# Fitting a minibinder to a phosphohistidine phosphatase

The binder covers a patch of helices and loops on a phosphohistidine phosphatase from Dermatophilaceae, where a phenylalanine and several prolines and glycines offer a largely nonpolar surface.

Target sequence: MSKVPRSDATVALDGDATAEGNGDLRLLVLMRHAEAQGFSSGGDLGRELTAAGAAAAQEVGRWLSDQGVRPDAVVVSPSTRTRQTWEGLRAAGLSADSAWADEALYDADPEDIVESVQSVPDDVRTLVVIGHAPGIPFLAGGLARRLPQGAGGEAGLGWPPAAVAVIGHRGSWTAFPDEESAIVAFRRP

Starting binder, 86 residues: MSKFKEILEIMKKKASKVPLKYNKENFKKVTSTASKIYEFLIENPSDITEEKFLKKAEELMKDLSEQEKAAVYLLLFLILTQLDNA

Every structure and binding outcome here is computed, and nothing has been measured.

The binder engages mainly through helices 2 and 4, whose residues A34, S35, Y38, L75, L76 and I79 surround the target's F138. Residues numbered above 86 always belong to the target. Each mutant is made from, and compared with, the working design, meaning the best so far. Only a predicted improvement is carried forward.

## Mutant 1

Problem: Is the mutant with L to I at position 83 predicted to bind more tightly or more loosely?

Solution: Neither. In the binder's final loop, L83 rests on target P137 and W159, whereas isoleucine keeps no lasting contact. That packing apparently contributes little.

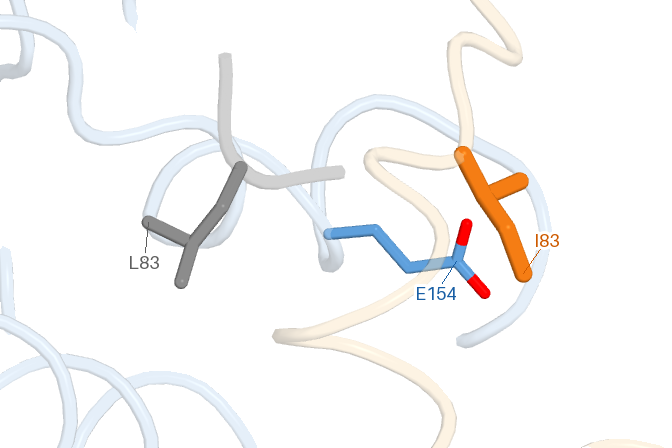
L to I at position 83 near target E154, with the old binder laid onto the new pose (old side chain gray, new orange, target blue). These views use one predicted model apiece and draw its polar contacts as dashes; the description keeps to bonds found in a majority of the models.

## Mutant 2

Problem: Is E to D at position 39 likely to gain or lose affinity?

Solution: Likely to lose it. E39, on binder helix 2, only grazes target P134, and the mutant has no reliable placement. So faint a contact does not explain the loss.

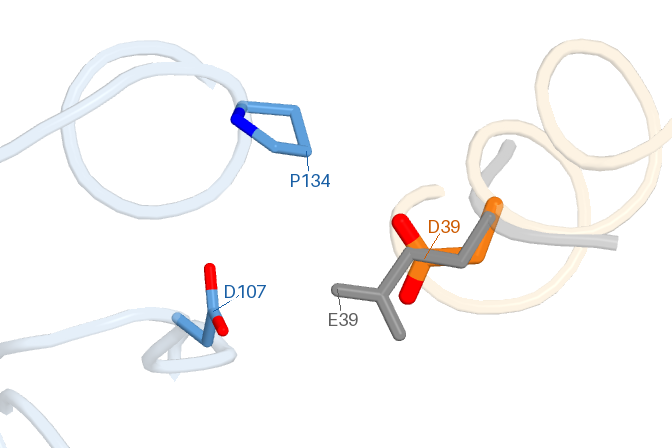
E to D at position 39, with target D107 and P134.

## Mutant 3

Problem: Evaluate Y to L at position 38: is the predicted binder better, worse or equivalent?

Solution: Worse. The helix 2 tyrosine lies against target P134 and F138, and with leucine the docking becomes uncertain. A flat aromatic side chain probably covers these two rings better.

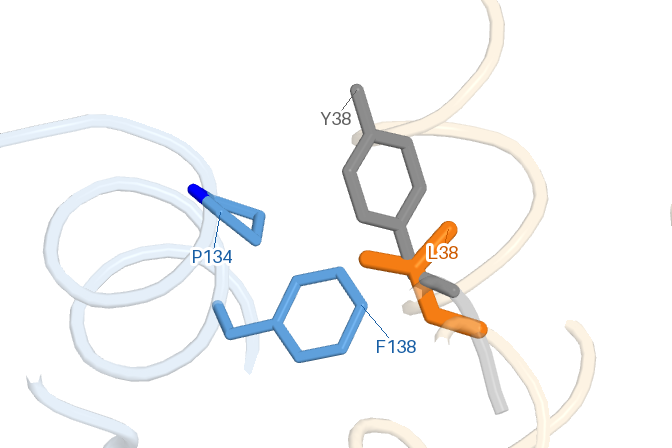
Y to L at position 38, with target P134 and F138.

## Mutant 4

Problem: After A to V at position 34, is modelled binding more or less avid?

Solution: Less avid. This helix 2 alanine touches target F138, and the mutant finds no dependable fit. There may be room for only a methyl group.

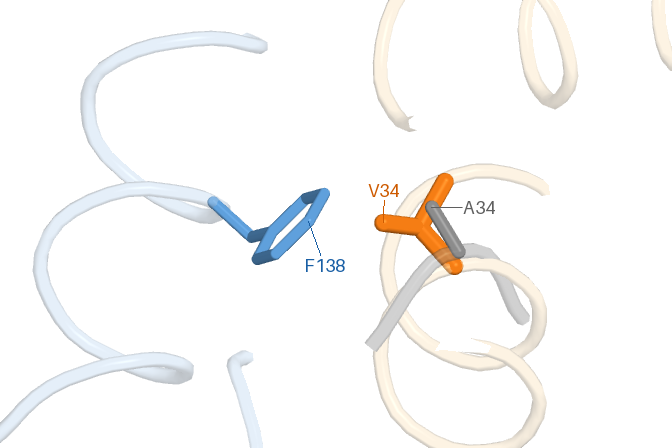
A to V at position 34, laid onto the earlier pose, with target F138.

## Mutant 5

Problem: True or false: A to Q at position 86 is predicted to favor binding.

Solution: False; binding looks unaffected. The binder's last residue trades a glancing touch on target R32 for packing against P161, and binder L78 meets target R145, without evident benefit.

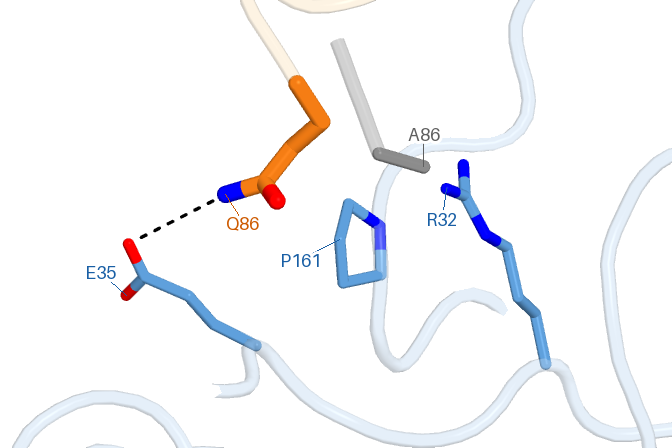
A to Q at position 86, with target R32, E35 and P161.

## Mutant 6

Problem: Does S to P at position 32 make computed binding less or more avid?

Solution: Less avid. Serine hydrogen-bonds to the backbone of target E111, and the proline mutant cannot be placed with confidence. Proline lacks the hydroxyl and may also distort helix 2.

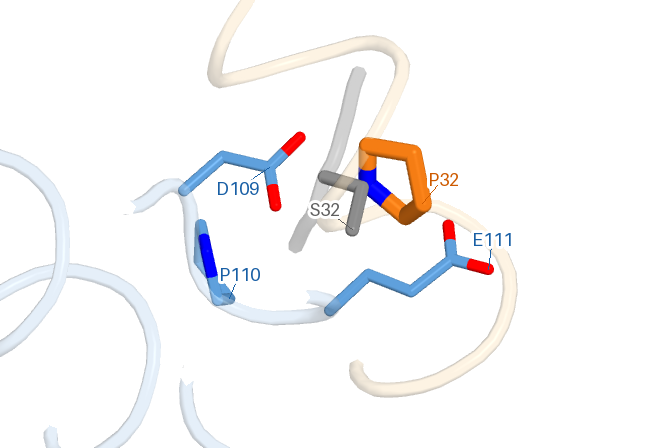
S to P at position 32, laid onto the earlier pose, with target D109, P110 and E111.

## Mutant 7

Problem: With L to W at position 78, is predicted binding tighter or looser?

Solution: Neither. The helix 4 leucine has no steady partner, while tryptophan reaches target L147 and P148. Binder Y22 gains contacts with target P177, D178 and E179, and binder L83 loses P137. New contacts need not mean a better design.

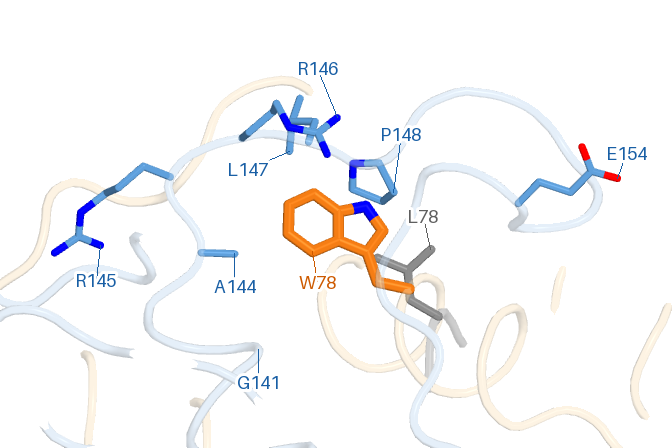
L to W at position 78, with target residues including R145, L147 and P148.

## Mutant 8

Problem: Assess whether L to D at position 78 is likely to gain or lose affinity.

Solution: Likely to gain it, and this mutant becomes the working design. Aspartate turns an idle position into a salt bridge with target R145. Binder Y22 gains the same contacts as in the tryptophan mutant, so the charge pair is the likelier cause.

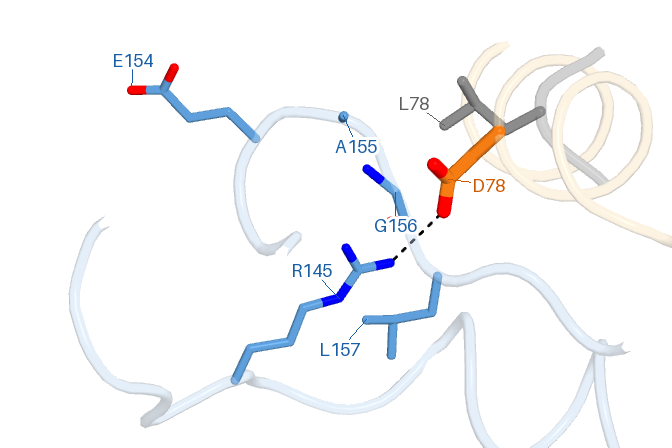
L to D at position 78, with target R145 and E154 through L157.

## Mutant 9

Problem: Does L to I at position 75 give a better, worse or equivalent binder in the model?

Solution: A far worse one. From helix 4, leucine presses on target F138 and G141; the mutant has no convincing bound position. The residues are isomers, so shape probably matters: isoleucine branches closer to the backbone.

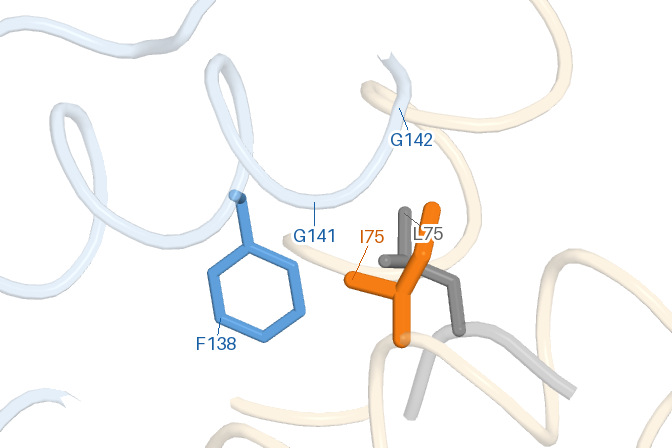
L to I at position 75, with target F138, G141 and G142.

## Mutant 10

Problem: After Y to A at position 22, is binding expected to be more or less avid?

Solution: Less avid. This loop tyrosine hydrogen-bonds to the backbone of target P177 and leans on D178 and E179. Alanine merely brushes E179, and binder K24 loses its hydrogen bond to the backbone of target A175. The large side chain may steady this edge.

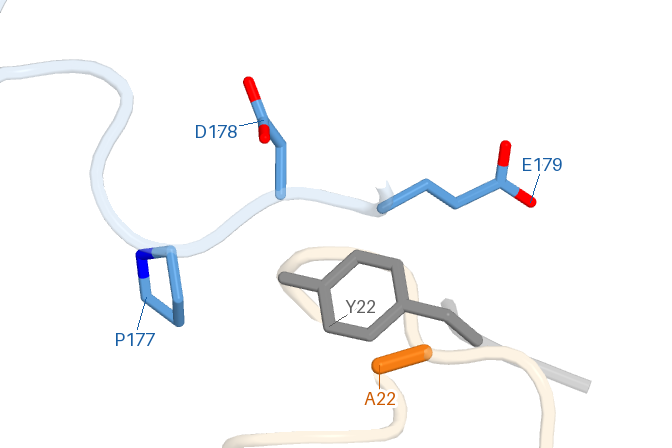
Y to A at position 22, with target P177, D178 and E179.

## Mutant 11

Problem: True or false: with binder D78 now present, Y to L at position 38 is predicted to favor binding.

Solution: False; it is predicted to disfavor binding strongly. Removing the ring that covers target P134 and F138 again leaves the pose unresolved. The added salt bridge apparently cannot compensate.

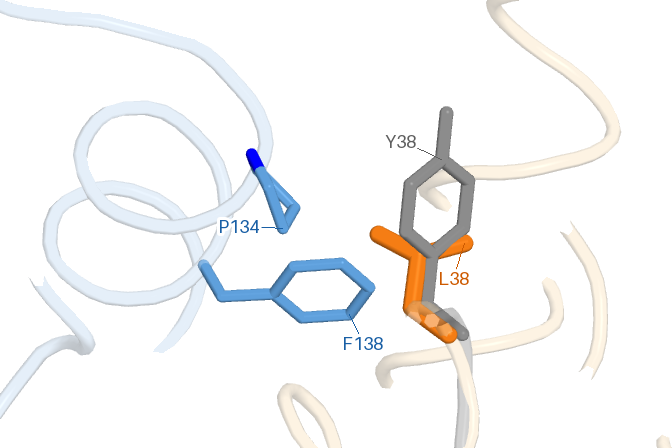
Y to L at position 38, laid onto the earlier pose, with target P134 and F138.

## Mutant 12

Problem: Would you expect A to Y at position 34 to make binding less or more avid?

Solution: Far less avid, by prediction. Alanine fits against target F138, but tyrosine yields no trustworthy complex. Together with the valine mutant, this suggests a tight limit on size.

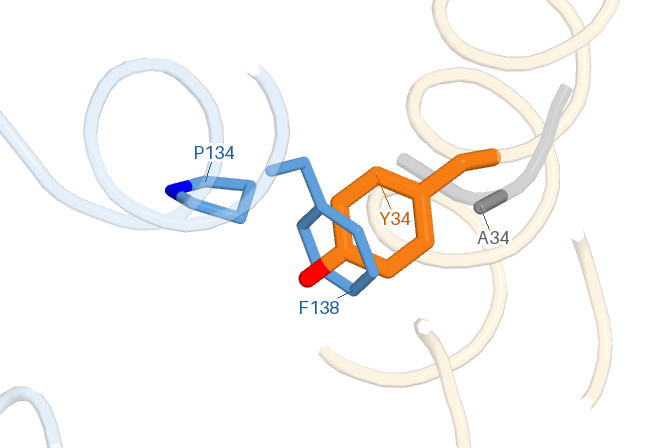
A to Y at position 34, laid onto the earlier pose, with target P134 and F138.

## Mutant 13

Problem: Does F to H at position 27 tighten or loosen modelled binding?

Solution: It loosens it. The helix 2 phenylalanine nestles among target L139, G142, L143 and P177. Histidine keeps the last three and hydrogen-bonds to the L139 backbone, while binder E39 loses target P134. The new bond probably fails to repay placing a polar ring in nonpolar surroundings.

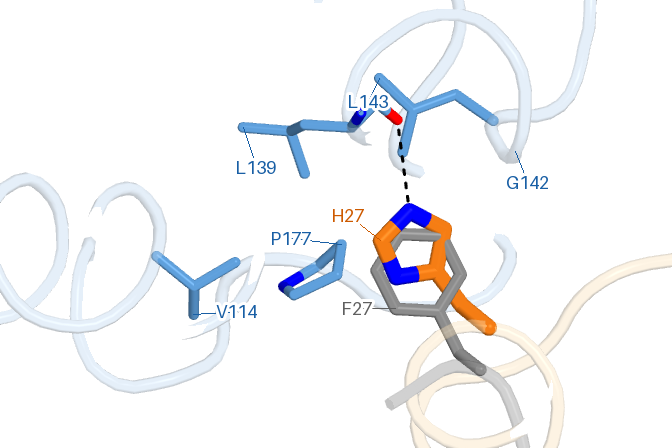
F to H at position 27, with target V114, L139, G142, L143 and P177.

## Mutant 14

Problem: Is E to K at position 39 likely to gain or lose affinity?

Solution: Likely to gain it, so the mutation joins the working design. Lysine keeps glutamate's packing on target P134, adds salt bridges to D107 and D109, and hydrogen-bonds to the D107 backbone. Binder S32 and S35 gain hydrogen bonds to target E111 and D109, respectively, although binder Y22 leaves P177, D178 and E179. This acidic loop seems to prefer a positive partner, which neither glutamate nor aspartate supplies.

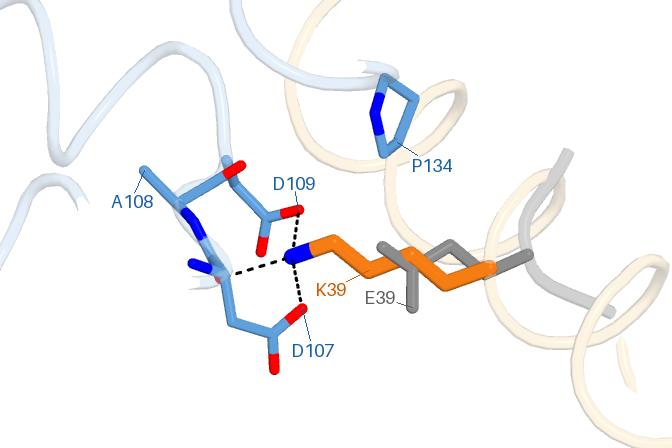
E to K at position 39, with target D107, A108, D109 and P134.

## Mutant 15

Problem: Evaluate K to R at position 36: is the predicted binder better, worse or equivalent?

Solution: Equivalent. Either residue forms salt bridges from helix 2 to target D109 and E111, so the shared charge may be what counts. Binder positions 35 and 36 lose packing on D109, while binder P19 gains target P148.

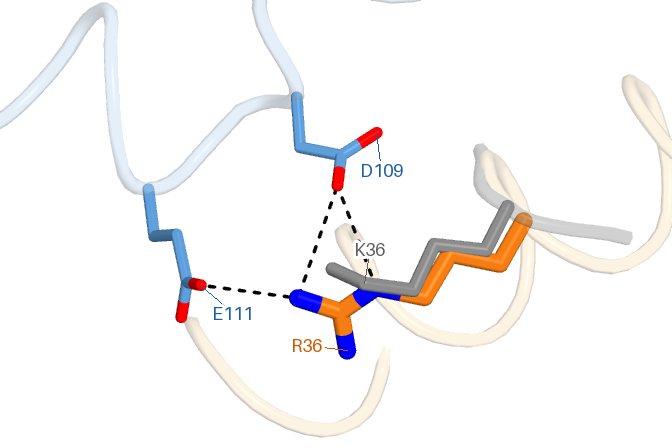
K to R at position 36, with target D109 and E111.

## Mutant 16

Problem: After S to N at position 32, is computed binding more or less avid?

Solution: Far more avid, and the mutation is kept. Asparagine preserves serine's packing and backbone hydrogen bond with target E111 and also reaches P110. Binder K36 loses its E111 salt bridge and D109 packing. A fuller fit may help, though the contacts hardly explain so large a gain.

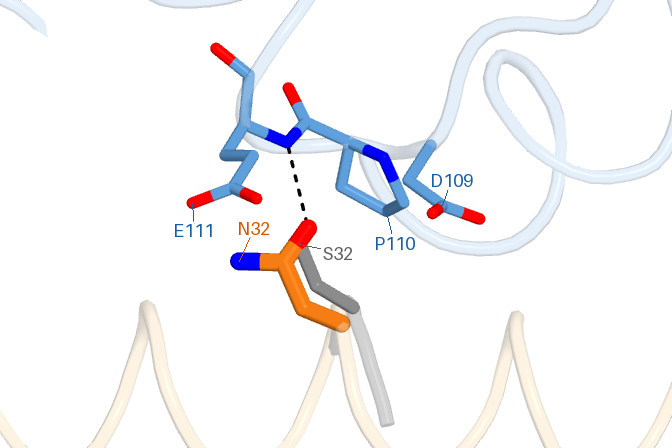
S to N at position 32, with target D109, P110 and E111.

## Mutant 17

Problem: True or false: S to H at position 35 is expected to favor binding.

Solution: False; predicted binding is far weaker. Histidine retains serine's contacts with target D109, P110 and F138 and adds P134. However, binder T31 loses target P110, and binder Y22 and F27 lose R146, with Y22 returning to P177, D178 and E179. The extra bulk may unseat helix 2.

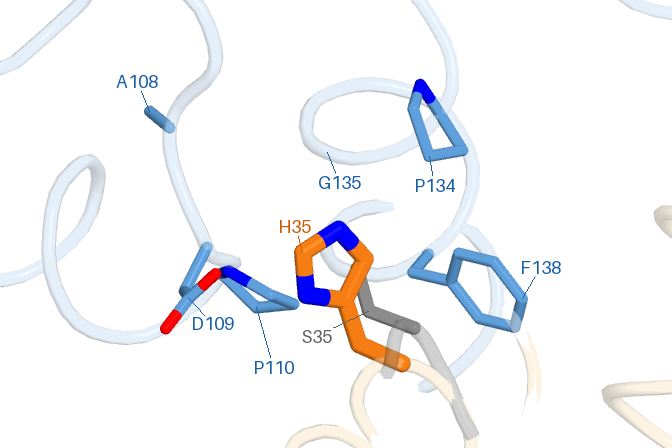
S to H at position 35, with target residues including D109, P110, P134 and F138.

## Mutant 18

Problem: With E to K at position 6, is the mutant predicted to bind less or more avidly?

Solution: About equally avidly. Neither side chain on helix 1 keeps hold of the target, which probably explains why reversing the charge matters so little.

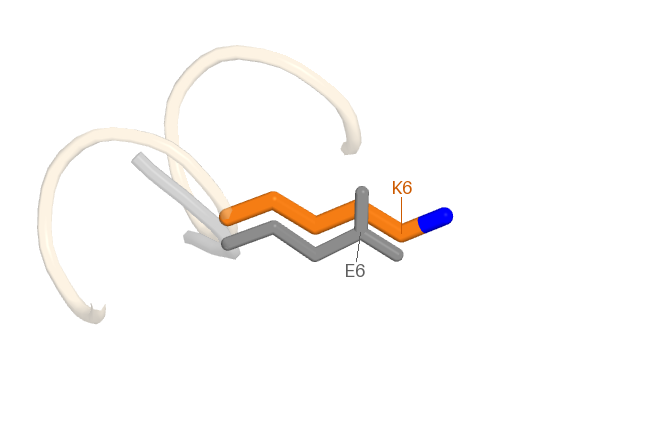
E to K at position 6, with no target residue close enough to draw.

## What this target wants

The best design combines L to D at position 78, E to K at position 39 and S to N at position 32, and is predicted to bind far better than the start.

Final sequence: MSKFKEILEIMKKKASKVPLKYNKENFKKVTNTASKIYKFLIENPSDITEEKFLKKAEELMKDLSEQEKAAVYLLLFDILTQLDNA

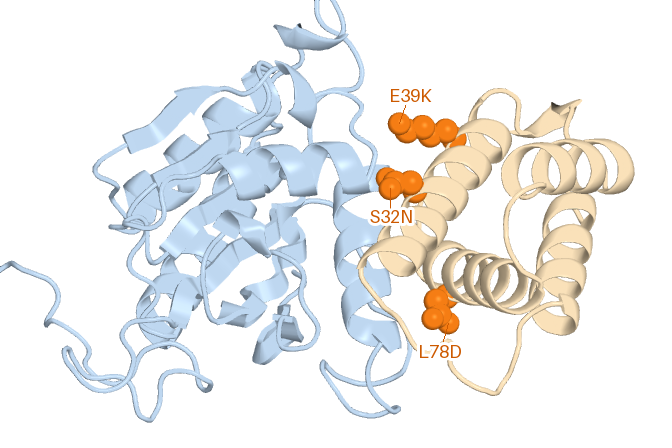
The final complex, with the target pale blue, the binder pale orange and the mutated side chains as orange spheres.

The predictions favor a closely fitted nonpolar core. The binder offers target F138 a small alanine at 34, an aromatic ring at 38 and leucine at 75, supported by L76 and I79. Phenylalanine at 27 suits the patch around target L139 and L143, and tyrosine is preferred to alanine at 22.

Around that core, they favor complementary polar groups: lysine at 39 for target D107 and D109, aspartate at 78 for R145, and asparagine at 32 for P110 and the E111 backbone. Lysine and arginine serve alike at 36.

They disfavor extra bulk at 34 or 35, leucine at 38, isoleucine at 75, histidine at 27, proline at 32 and an acid at 39.